The target is thymidylate kinase from Lentisphaerota: MPGEKNSRNDRKKEMTRGFFITFEGMEGSGKSTQIQMLADSLAGEREIIVTRSPGGTPIAEKIRDILKIRDPREEVMPETELLLFAACHSQMTSHLVAPALKRGAVILCDRFYDSTMAYQGYARTLNRDFVAEINAFSCRGITPDLTLVLDLDPAEGIRRSHARASAEEVAGDRFDSEKMQFHHDVRNAFLDLAAKEPERFAVIDAGKTAEEVHRQIMEAVHARLEAL

The starting design is a 78-residue minibinder: DEDDEKKKIILAIFKKWLLKNPHLLKLSNKELYRLYKPMKRKYGEDYFDDDDDDDDEEEFEEVVKLVKIVKKEVKKKQ

The predicted pose of the binder on its target:
Amino acid sequence: MPGEKNSRNDRKKEMTRGFFITFEGMEGSGKSTQIQMLADSLAGEREIIVTRSPGGTPIAEKIRDILKIRDPREEVMPETELLLFAACHSQMTSHLVAPALKRGAVILCDRFYDSTMAYQGYARTLNRDFVAEINAFSCRGITPDLTLVLDLDPAEGIRRSHARASAEEVAGDRFDSEKMQFHHDVRNAFLDLAAKEPERFAVIDAGKTAEEVHRQIMEAVHARLEAL
Amino acid sequence: DEDDEKKKIILAIFKKWLLKNPHLLKLSNKELYRLYKPMKRKYGEDYFDDDDDDDDEEEFEEVVKLVKIVKKEVKKKQ
């Protein structure tokens, strides 16, 4: 059988190794748009998997529903929230990410465990060493090859999120002030993570047009794909 | 001494990082020094998650000088 695992042939096939790309940044930074633009630009040569965390598998999507729906009778505790994110990561890495990487796919994931560190570790002030340990445990050694931080001034992100004014979005109380500081804490967290791992992270100026943001992303992606 | 050489190397790495991320230059000097500290921990003494490293006024001034140089270099690139 010619194509069976000959070491020379395996090396040629490994030129199409899988590549795990994650997108991070606050709401309003344009992650969904940029994921689609990148997926379109890479189409035709590689299998492209677009997914999200939490979510991406049947069980992880159910856990996402728990995380997104508030029951007025019972609040989700911060520790429970962390464990639910980790459960999603565990399911996603085993059932979606690892198999896709073995096939040589490029995975474009809207958020991953850097969000958990930024939101739960930094902004919610859970113990960061423990968050790092839970991330490592749940992901079983799978790490993103490239993390794109779509960096945006929180004030601009809030404006983009509230571009349509509606009665449900009445603002101007203490909750809004705490939300702004929370967004600054999250932005600072992503920048700190990027500074700690400048080889894995690419900080993208998301204050530019969608086309210019895409250009920055393509530059970062091509640089890493060529290094393979 | 060895500490001074490590600091120079880390400052050079931070300079390159800022040059690649010029929109961050809108941050205050205090905020930029805050970003220098995790990079120092990564390439320096490997003292994980110690955000409470004492602020060093001399080191802060060195970062401020570096930021000025980077801002001038970014301006020259049209």
């Amino acid at each position: 059988m010619p194509g069976e695992k000959n070491s020379r042939n395996d090396r040629k096939k490994e030129m199409t190794r899988g590549f795990f790309i994650t997108f991070e940044g606050m709401e309003g930074s344009g992650k969904s748009t940029q994921i689609q633009m990148l997926a379109d630009s890479l189409a035709g040569e590689r299998e492209i998997i677009v997914t999200r965390s939490p979510g991406g598998t049947p069980i992880a999507e159910k856990i996402r529903d728990i995380l997104k729906i508030r029951d007025p009778r019972e609040e989700v505790m911060p520790e429970t929230e962390l464990l639910l994110f980790a459960a999603c990561h565990s399911q996603m890495t085993s059932h979606l990410v690892a198999p896709a990487l073995k096939r040589g796919a490029v995975i474009l994931c809207d958020r991953f465990y850097d969000s958990t560190m930024a939101y739960q570790g930094y902004a919610r002030t859970l113990n960061r060493d423990f968050v790092a340990e839970i991330n490592a445990f749940s992901c079983r050694g799978i790490t993103p090859d490239l993390t794109l931080v779509l960096d945006l001034d929180p004030a601009e992100g809030i404006r983009r999120s509230h571009a349509r004014a509606s009665a449900e979005e009445v603002a101007g109380d203490r909750f809004d002030s705490e939300k702004m500081q929370f967004h600054h804490d999250v932005r600072n967290a992503f920048l700190d993570l990027a500074a700690k791992e400048p080889e894995r992270f690419a900080v993208i100026d998301a204050g530019k047009t969608a086309e210019e943001v895409h250009r920055q992303i393509m530059e970062a992606v091509h640089a890493r794909l060529e290094a393979l | 001494d060895e500490d001074d050489e490590k600091k120079k190397i880390i400052l050079a790495i931070f300079k390159k990082w800022l040059l690649k991320n010029p929109h961050l230059l809108k941050l205050s000097n205090k905020e930029l020094y805050r970003l220098y500290k995790p990079m120092k921990r990564k390439y320096g003494e490997d003292y994980f998650d110690d955000d409470d490293d004492d602020d060093d006024e001399e080191e802060f001034e060195e970062v401020v000088k570096l930021v000025k140089i980077v801002k001038k270099e970014v301006k020259k690139k049209q």

The site on the kinase is built around a helix running through Arg187 to Lys196. This helix offers a nonpolar patch made of Leu191, Ala194 and Ala195, bordered by the polar side chains of Asn188, Asp192 and Lys196. The chain then turns through Pro198 into a strand, Phe201 to Asp205, with Asp151 and Lys208 nearby. Every residue numbered above 100 here belongs to the target. All the structures and binding outcomes that follow come from computation, and none has been measured.

In the starting model, the binder's first helix sets Trp17 against target Ala194 and Ala195. From the second helix, His23 hydrogen-bonds to Asp151 and lies against Asp205, while Leu24 meets Leu191. The third helix tracks along the target's helix: Arg34 rests on Asn188 and forms a salt bridge with Asp192, Leu35 touches Leu191, and Pro38 sits over Asp192 and Lys196. Further along, binder Met39, Lys42 and Tyr43 meet target Ala195, Lys196 and Pro198, respectively. This design is our first reference, and a mutant replaces the reference only by improving on it.

The first mutant combines Y43D and D51V, and it is predicted to destabilize the complex severely. In the reference, the ring of binder Tyr43 lies against target Pro198, a common and favorable pairing, whereas Asp51 is in a loop with no lasting contact. The mutant cannot be placed on the target reliably, so its contacts are unknown. Exchanging an aromatic ring for a short, charged side chain plausibly leaves the proline uncovered, though the loop change may contribute too.

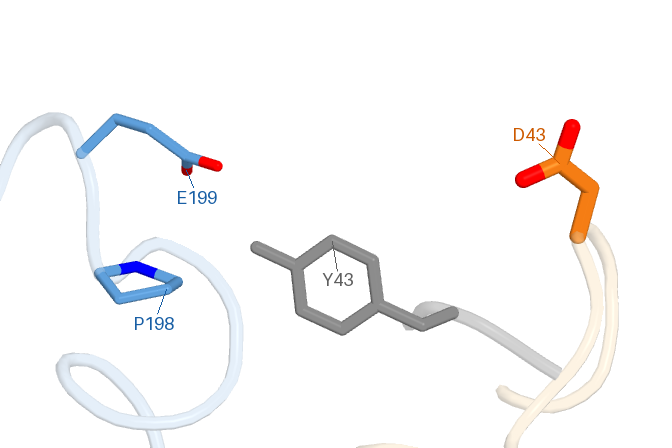
Y43D near target Pro198 and Glu199, with the mutant overlaid on the reference pose; the old side chain is gray, the new one orange and the target residues blue. Each close-up shows one of several predicted models, with close polar atoms joined by dashes; the text goes by what most predictions agree on, which may be fewer bonds.

R34T together with Y43F gives a large predicted loss. Both changes are in the binder's third helix, and the mutant has no dependable bound model. Threonine is uncharged and much shorter than arginine, so it cannot reproduce the salt bridge to target Asp192 and may not reach Asn188. Phenylalanine keeps the ring that meets Pro198. On chemical grounds I would suspect the loss of Arg34, but this pair does not separate the two changes.

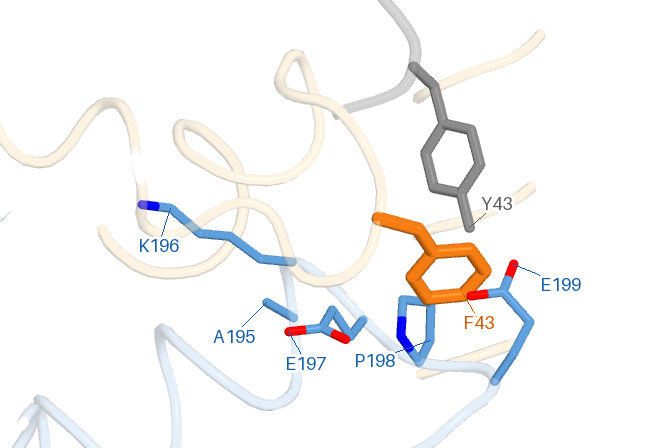
The Y43F change superimposed on the reference pose, beside target Ala195, Lys196, Glu197, Pro198 and Glu199.

With D55I, computed binding goes down. Binder Asp55 belongs to a very acidic loop and has no persistent contact with the kinase, and with isoleucine there the binder's position becomes uncertain. The contacts do not explain this result.

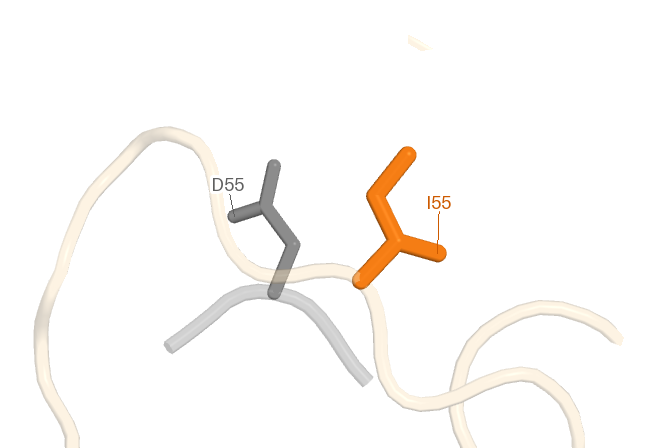
D55I on the binder, with no target residue near enough to be drawn.

Pairing N21V with H23M has a strongly negative predicted effect. Binder Asn21, in the loop before the second helix, only grazes target Val203, while His23 lies against Asp151 and Asp205 and hydrogen-bonds to the former. Both polar side chains become nonpolar, and no clear binding mode emerges. The long, flexible methionine may fit poorly beside the strand, or the loop may need its asparagine; either could account for the loss.

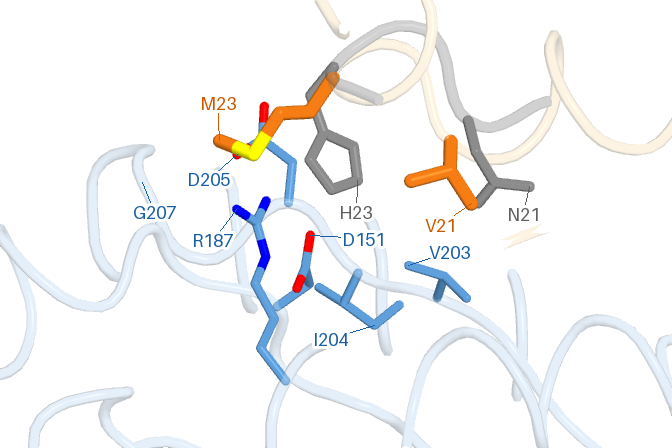
N21V and H23M laid onto the reference pose, with target Asp151, Arg187, Val203, Ile204, Asp205 and Gly207.

The single change D49A is predicted to destabilize the complex. Like Asp55, binder Asp49 is a loop residue without a steady partner on the target, and the mutant's placement is again unreliable. No lost contact accounts for this, although an effect on the loop's shape or the binder's overall charge is conceivable.

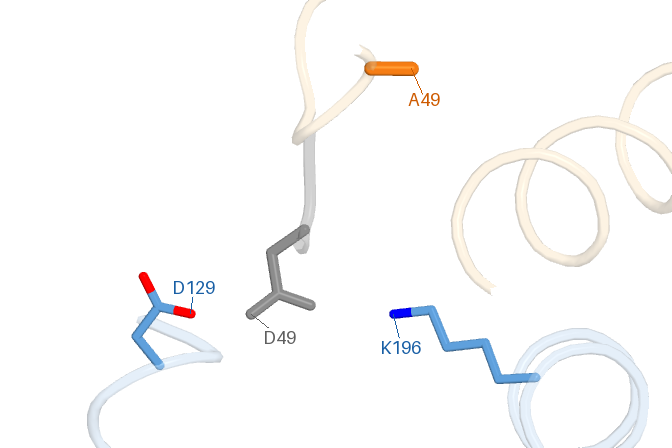
D49A overlaid on the reference pose, with target Asp129 and Lys196 drawn.

For L35F, computed binding goes down sharply. Binder Leu35 reaches from the third helix to target Leu191, one aliphatic side chain against another. Phenylalanine is also hydrophobic, but it is larger, flatter and less adaptable, and the mutant has no well-defined pose. The likely reading is that this spot is sensitive to shape and the ring does not fit between the two helices.

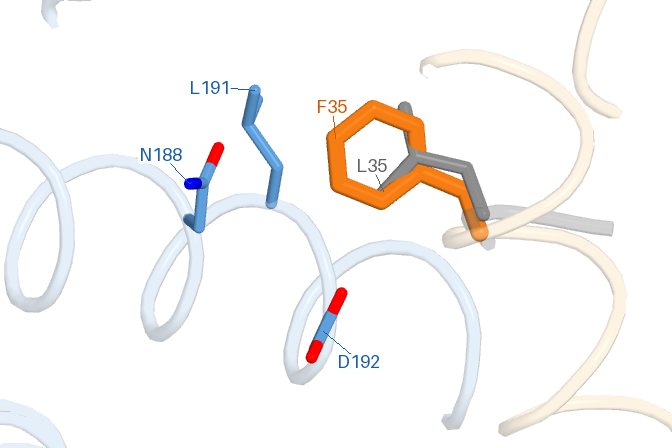
L35F and the target residues Asn188, Leu191 and Asp192.

The mutant carrying H23S and K42R shows a predicted loss. Serine at binder position 23 is probably too small to cover target Asp151 and Asp205 as histidine does. Arginine at 42 preserves the positive charge but puts a bulkier end group where lysine lies against target Lys196. Without a trustworthy model of this complex, the loss cannot be assigned to either change.

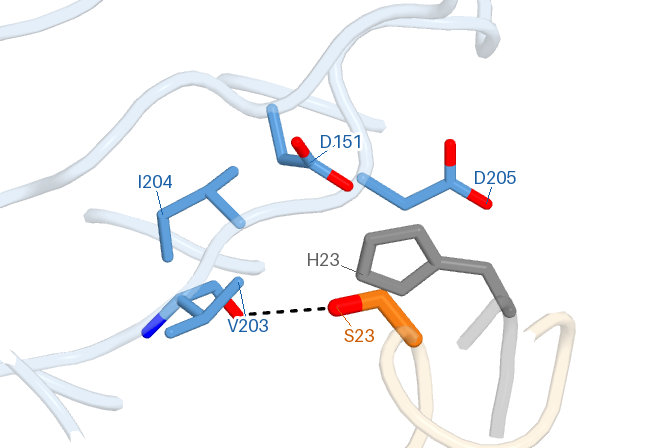
H23S beside target Asp151, Val203, Ile204 and Asp205.

H23V, on its own, is predicted to stabilize the complex greatly. The binder gives up its hydrogen bond to target Asp151, and the new valine lies against Val203 while staying in touch with Asp205. The surroundings adjust as well. Binder Asn21 now presses on Val203 and hydrogen-bonds to its backbone, and Trp17 extends its contact to Pro198, although Leu24 loses its hold on Leu191.

My inference is that a compact, branched, nonpolar side chain lets this part of the binder settle against the target strand. That would fit the earlier mutants, since serine offers little nonpolar surface and the longer methionine arrived with the removal of Asn21. H23V is carried forward in the new reference.

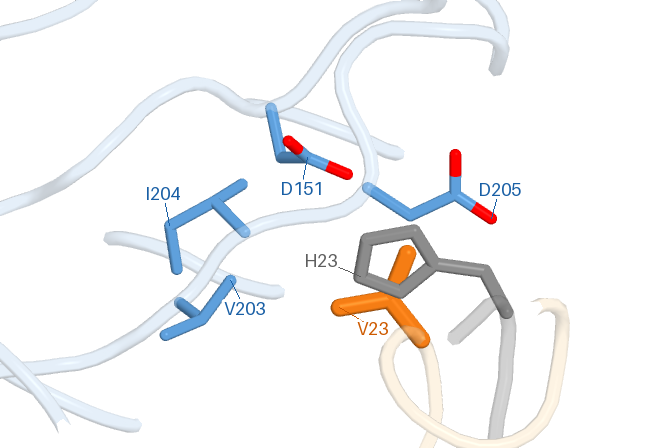
H23V beside target Asp151, Val203, Ile204 and Asp205.

Next come K20N and V23N, and the predicted effect is strongly negative. Binder position 20, in the first helix, makes no steady contact in either model. Asn23 still touches target Asp205 but no longer Val203, and a contact that binder Leu27 makes with Leu191 in the reference also disappears. Asparagine is close to valine in size but polar, which points to the nonpolar contact with Val203 as the important one, even though the change is not tested alone.

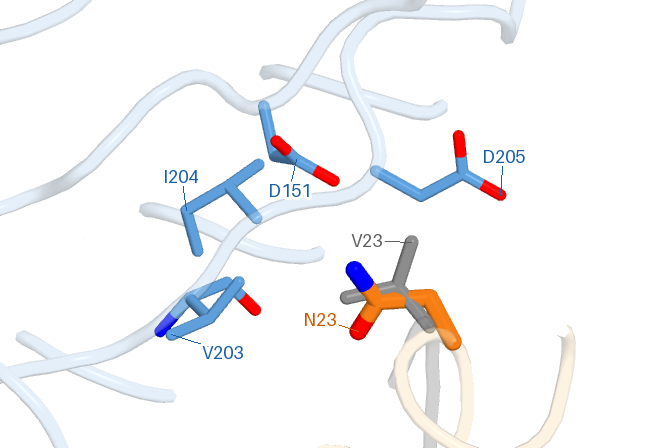
V23N shown with target Asp151, Val203, Ile204 and Asp205.

A mutant with L24F and L27R brings a large predicted loss. In the reference, binder Leu24 only brushes target Leu191 and Val203, and Leu27, in the loop after the second helix, rests on Leu191. The mutant finds no convincing pose. A bulky ring at 24 could crowd the interface, and arginine at 27 would bring a charge up to a nonpolar surface, so both changes are plausible causes.

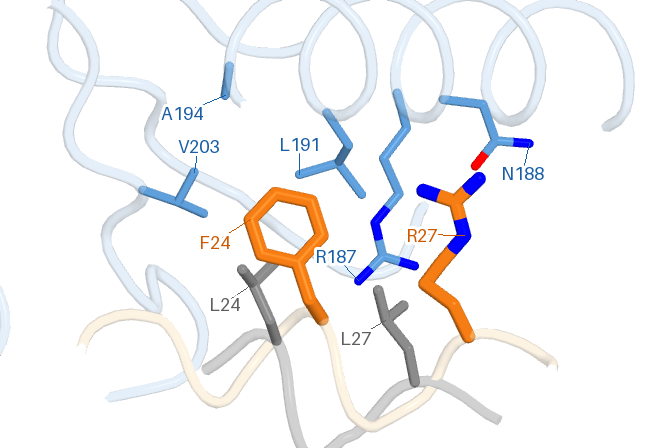
L24F and L27R with target Arg187, Asn188, Leu191, Ala194 and Val203.

Computed binding goes down with Y43T. Binder Tyr43 lies against target Pro198, whereas threonine makes no lasting contact with the target at all. Because this change comes alone, it is direct evidence that the position matters in the model. It suggests that the side chain must be long and broad enough to cover the proline, which the aspartate tried earlier is not.

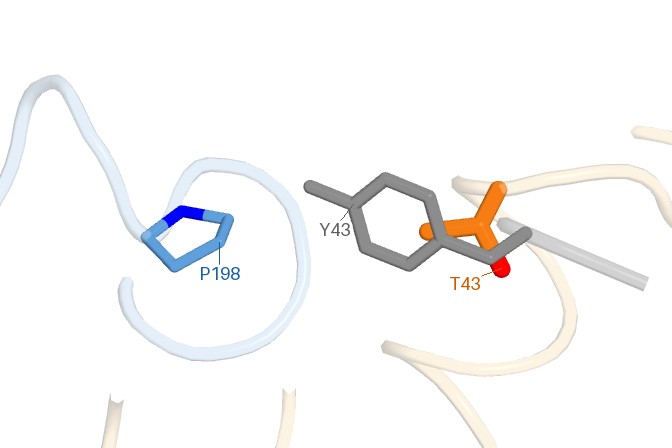
Y43T next to target Pro198.

Combining I9E with Y43F yields a predicted gain. Binder Phe43 keeps the contact with target Pro198, so the tyrosine hydroxyl appears dispensable. Position 9, in the first helix, has no steady target contact as either isoleucine or glutamate, and binder Leu27 comes away from Leu191. These contacts do not explain the gain, and neither change can take the credit alone. The result does strengthen the suspicion that R34T was the harmful partner when Y43F appeared before. Both I9E and Y43F pass into the reference.

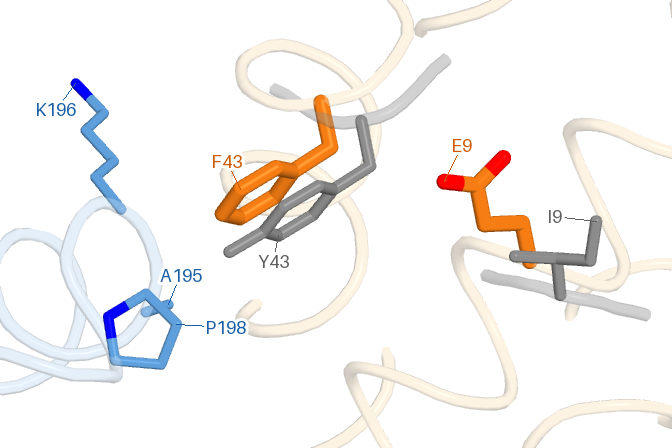
Y43F and I9E, with target Ala195, Lys196 and Pro198 drawn.

K20H with K26N leaves computed binding essentially unchanged. In the current reference, binder Lys20 forms a salt bridge with target Glu199, and Lys26 forms one with Asp205 while also sitting near the like charge of Lys208. His20 has no steady contact, and Asn26 only skims Asp205. Salt bridges at the rim of an interface compete with water and often contribute little, and relief of the repulsion from Lys208 may offset some of the cost. The reference keeps both lysines.

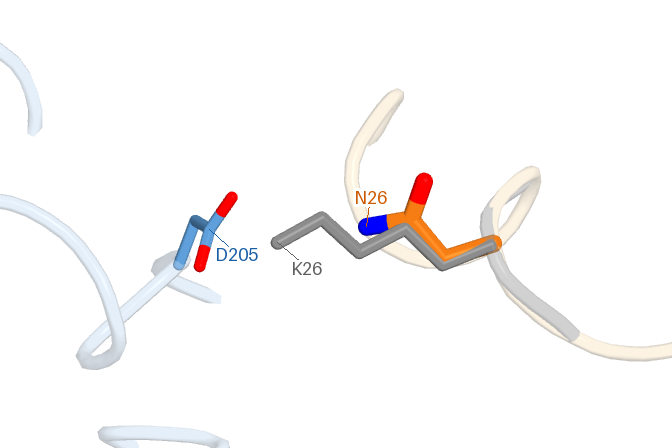
K26N next to target Asp205.

Together, P38K and M39Y are predicted to destabilize the complex substantially. Locally, little seems amiss: binder Lys38 touches target Asp192 in addition to the Lys196 that proline met, and Tyr39 lies on Ala195 and Pro198 as methionine did. Binder Leu24 and Leu27 even gain contacts with Val203 and Leu191, respectively. However, Phe43 loses Pro198, and the salt bridge from Lys20 to Glu199 breaks. The larger tyrosine may displace Phe43, and Lys38 brings a positive charge near target Lys196, but the two effects cannot be disentangled here.

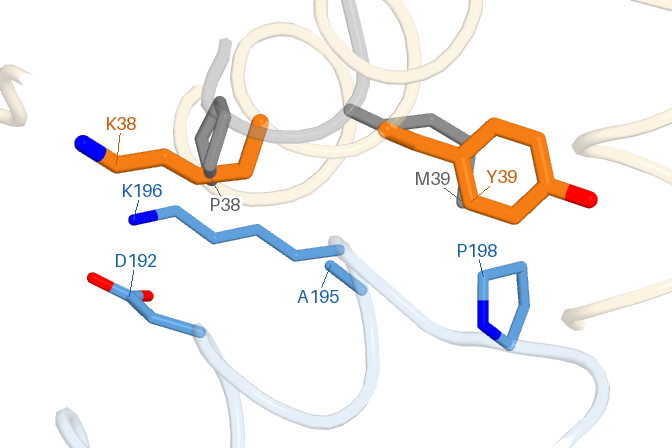
P38K and M39Y with target Asp192, Ala195, Lys196 and Pro198.

M39Q alone produces a large predicted loss. Binder Met39 covers target Ala195 and Pro198, and with glutamine in its place the complex can no longer be modelled with confidence. The two side chains have similar length and flexibility, so polarity is the likely problem: an amide would shed water here without finding a side chain to hydrogen-bond with. Taken with the tyrosine mutant, this suggests a preference for a slender, nonpolar residue.

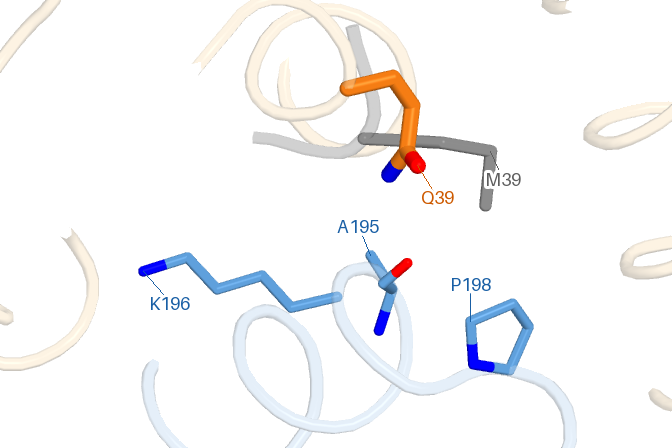
M39Q superimposed on the reference pose, near target Ala195, Lys196 and Pro198.

The predicted effect of K42E is about neutral. Binder Glu42 lies against target Lys196 much as the lysine did, and elsewhere Arg34 loses a hydrogen bond to Asn188. One might expect a reward for placing an acid beside a lysine, but no salt bridge appears in the model. The contact may depend more on the side chain's carbon stem than on its charge. Lys42 stays in the reference.

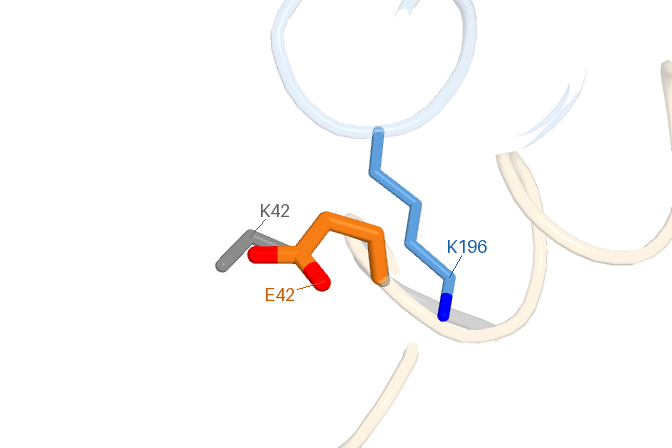
K42E next to target Lys196.

With I13K and P38V, computed binding goes up. Binder Ile13, in the first helix, only grazes target Pro198, and the lysine replacing it has no steady contact. Val38 rests on both Asp192 and Lys196, where the reference's proline meets only Lys196. Valine also restores a backbone amide hydrogen within the third helix, which may steady it. Lysine at 38 reached the same two residues in an unfavorable mutant, so that contact is no guarantee of a gain, and I13K may contribute as well. Both changes are kept.

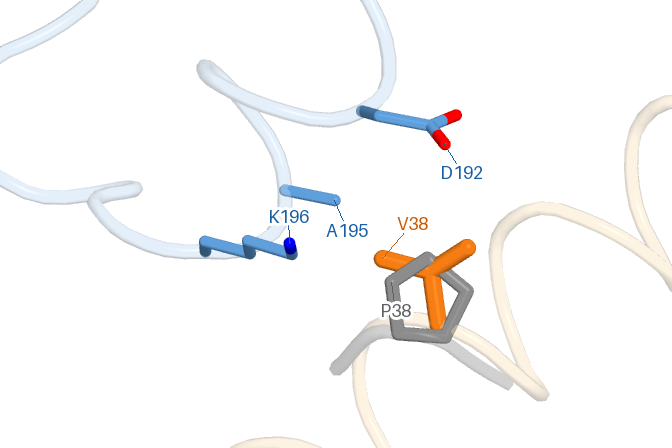
P38V with target Asp192, Ala195 and Lys196.

That mutant is the best design of the run. It carries I9E, I13K, H23V, P38V and Y43F, has a confidently modelled interface, and shows a large predicted gain over the start.

Its sequence is: DEDDEKKKEILAKFKKWLLKNPVLLKLSNKELYRLYKVMKRKFGEDYFDDDDDDDDEEEFEEVVKLVKIVKKEVKKKQ

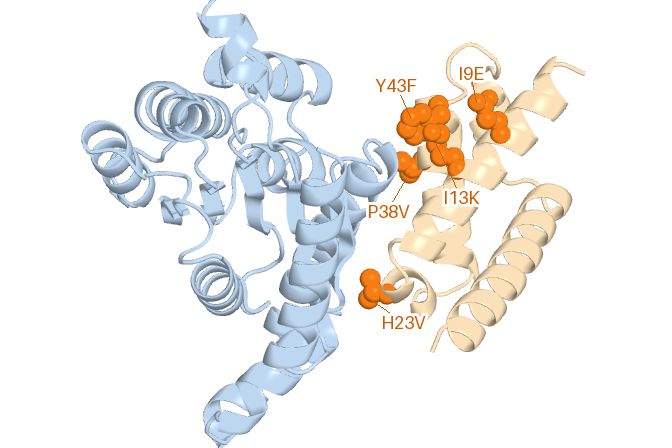
The whole final complex, with the target in pale blue, the binder in pale orange and the side chains that differ from the start as orange spheres.

For this target, the predictions favor a binder that covers the nonpolar surface from Leu191 through Ala195 and Pro198 to Val203 with side chains of closely matched size. The clearest preference is for a compact, nonpolar valine at binder position 23 against target Val203, accompanied by Asn21 hydrogen-bonding to the strand's backbone. On the binder's third helix, they favor leucine at 35 against Leu191, methionine at 39 over Ala195 and Pro198, and an aromatic ring at 43, which in the final model meets both Pro198 and Lys196. Valine suits position 38, with the caveat that it arrived alongside another change. Binder Arg34, paired with target Asp192, looks worth keeping, as does Trp17 across Ala194, Ala195 and Pro198, although the tryptophan is never varied.

The predictions disfavor a polar amide at binder position 39, a short polar residue at 43 and a phenyl ring at 35. Paired changes also argue, less directly, against small polar residues at 23, against bulk at 24 combined with charge at 27, and against lysine at 38 combined with tyrosine at 39. The rim lysines at 20, 26 and 42 appear more tolerant of replacement. Lack of a target contact does not make a position free to change, however, since nonpolar replacements for the binder's loop residues Asp49 and Asp55 each lower computed binding.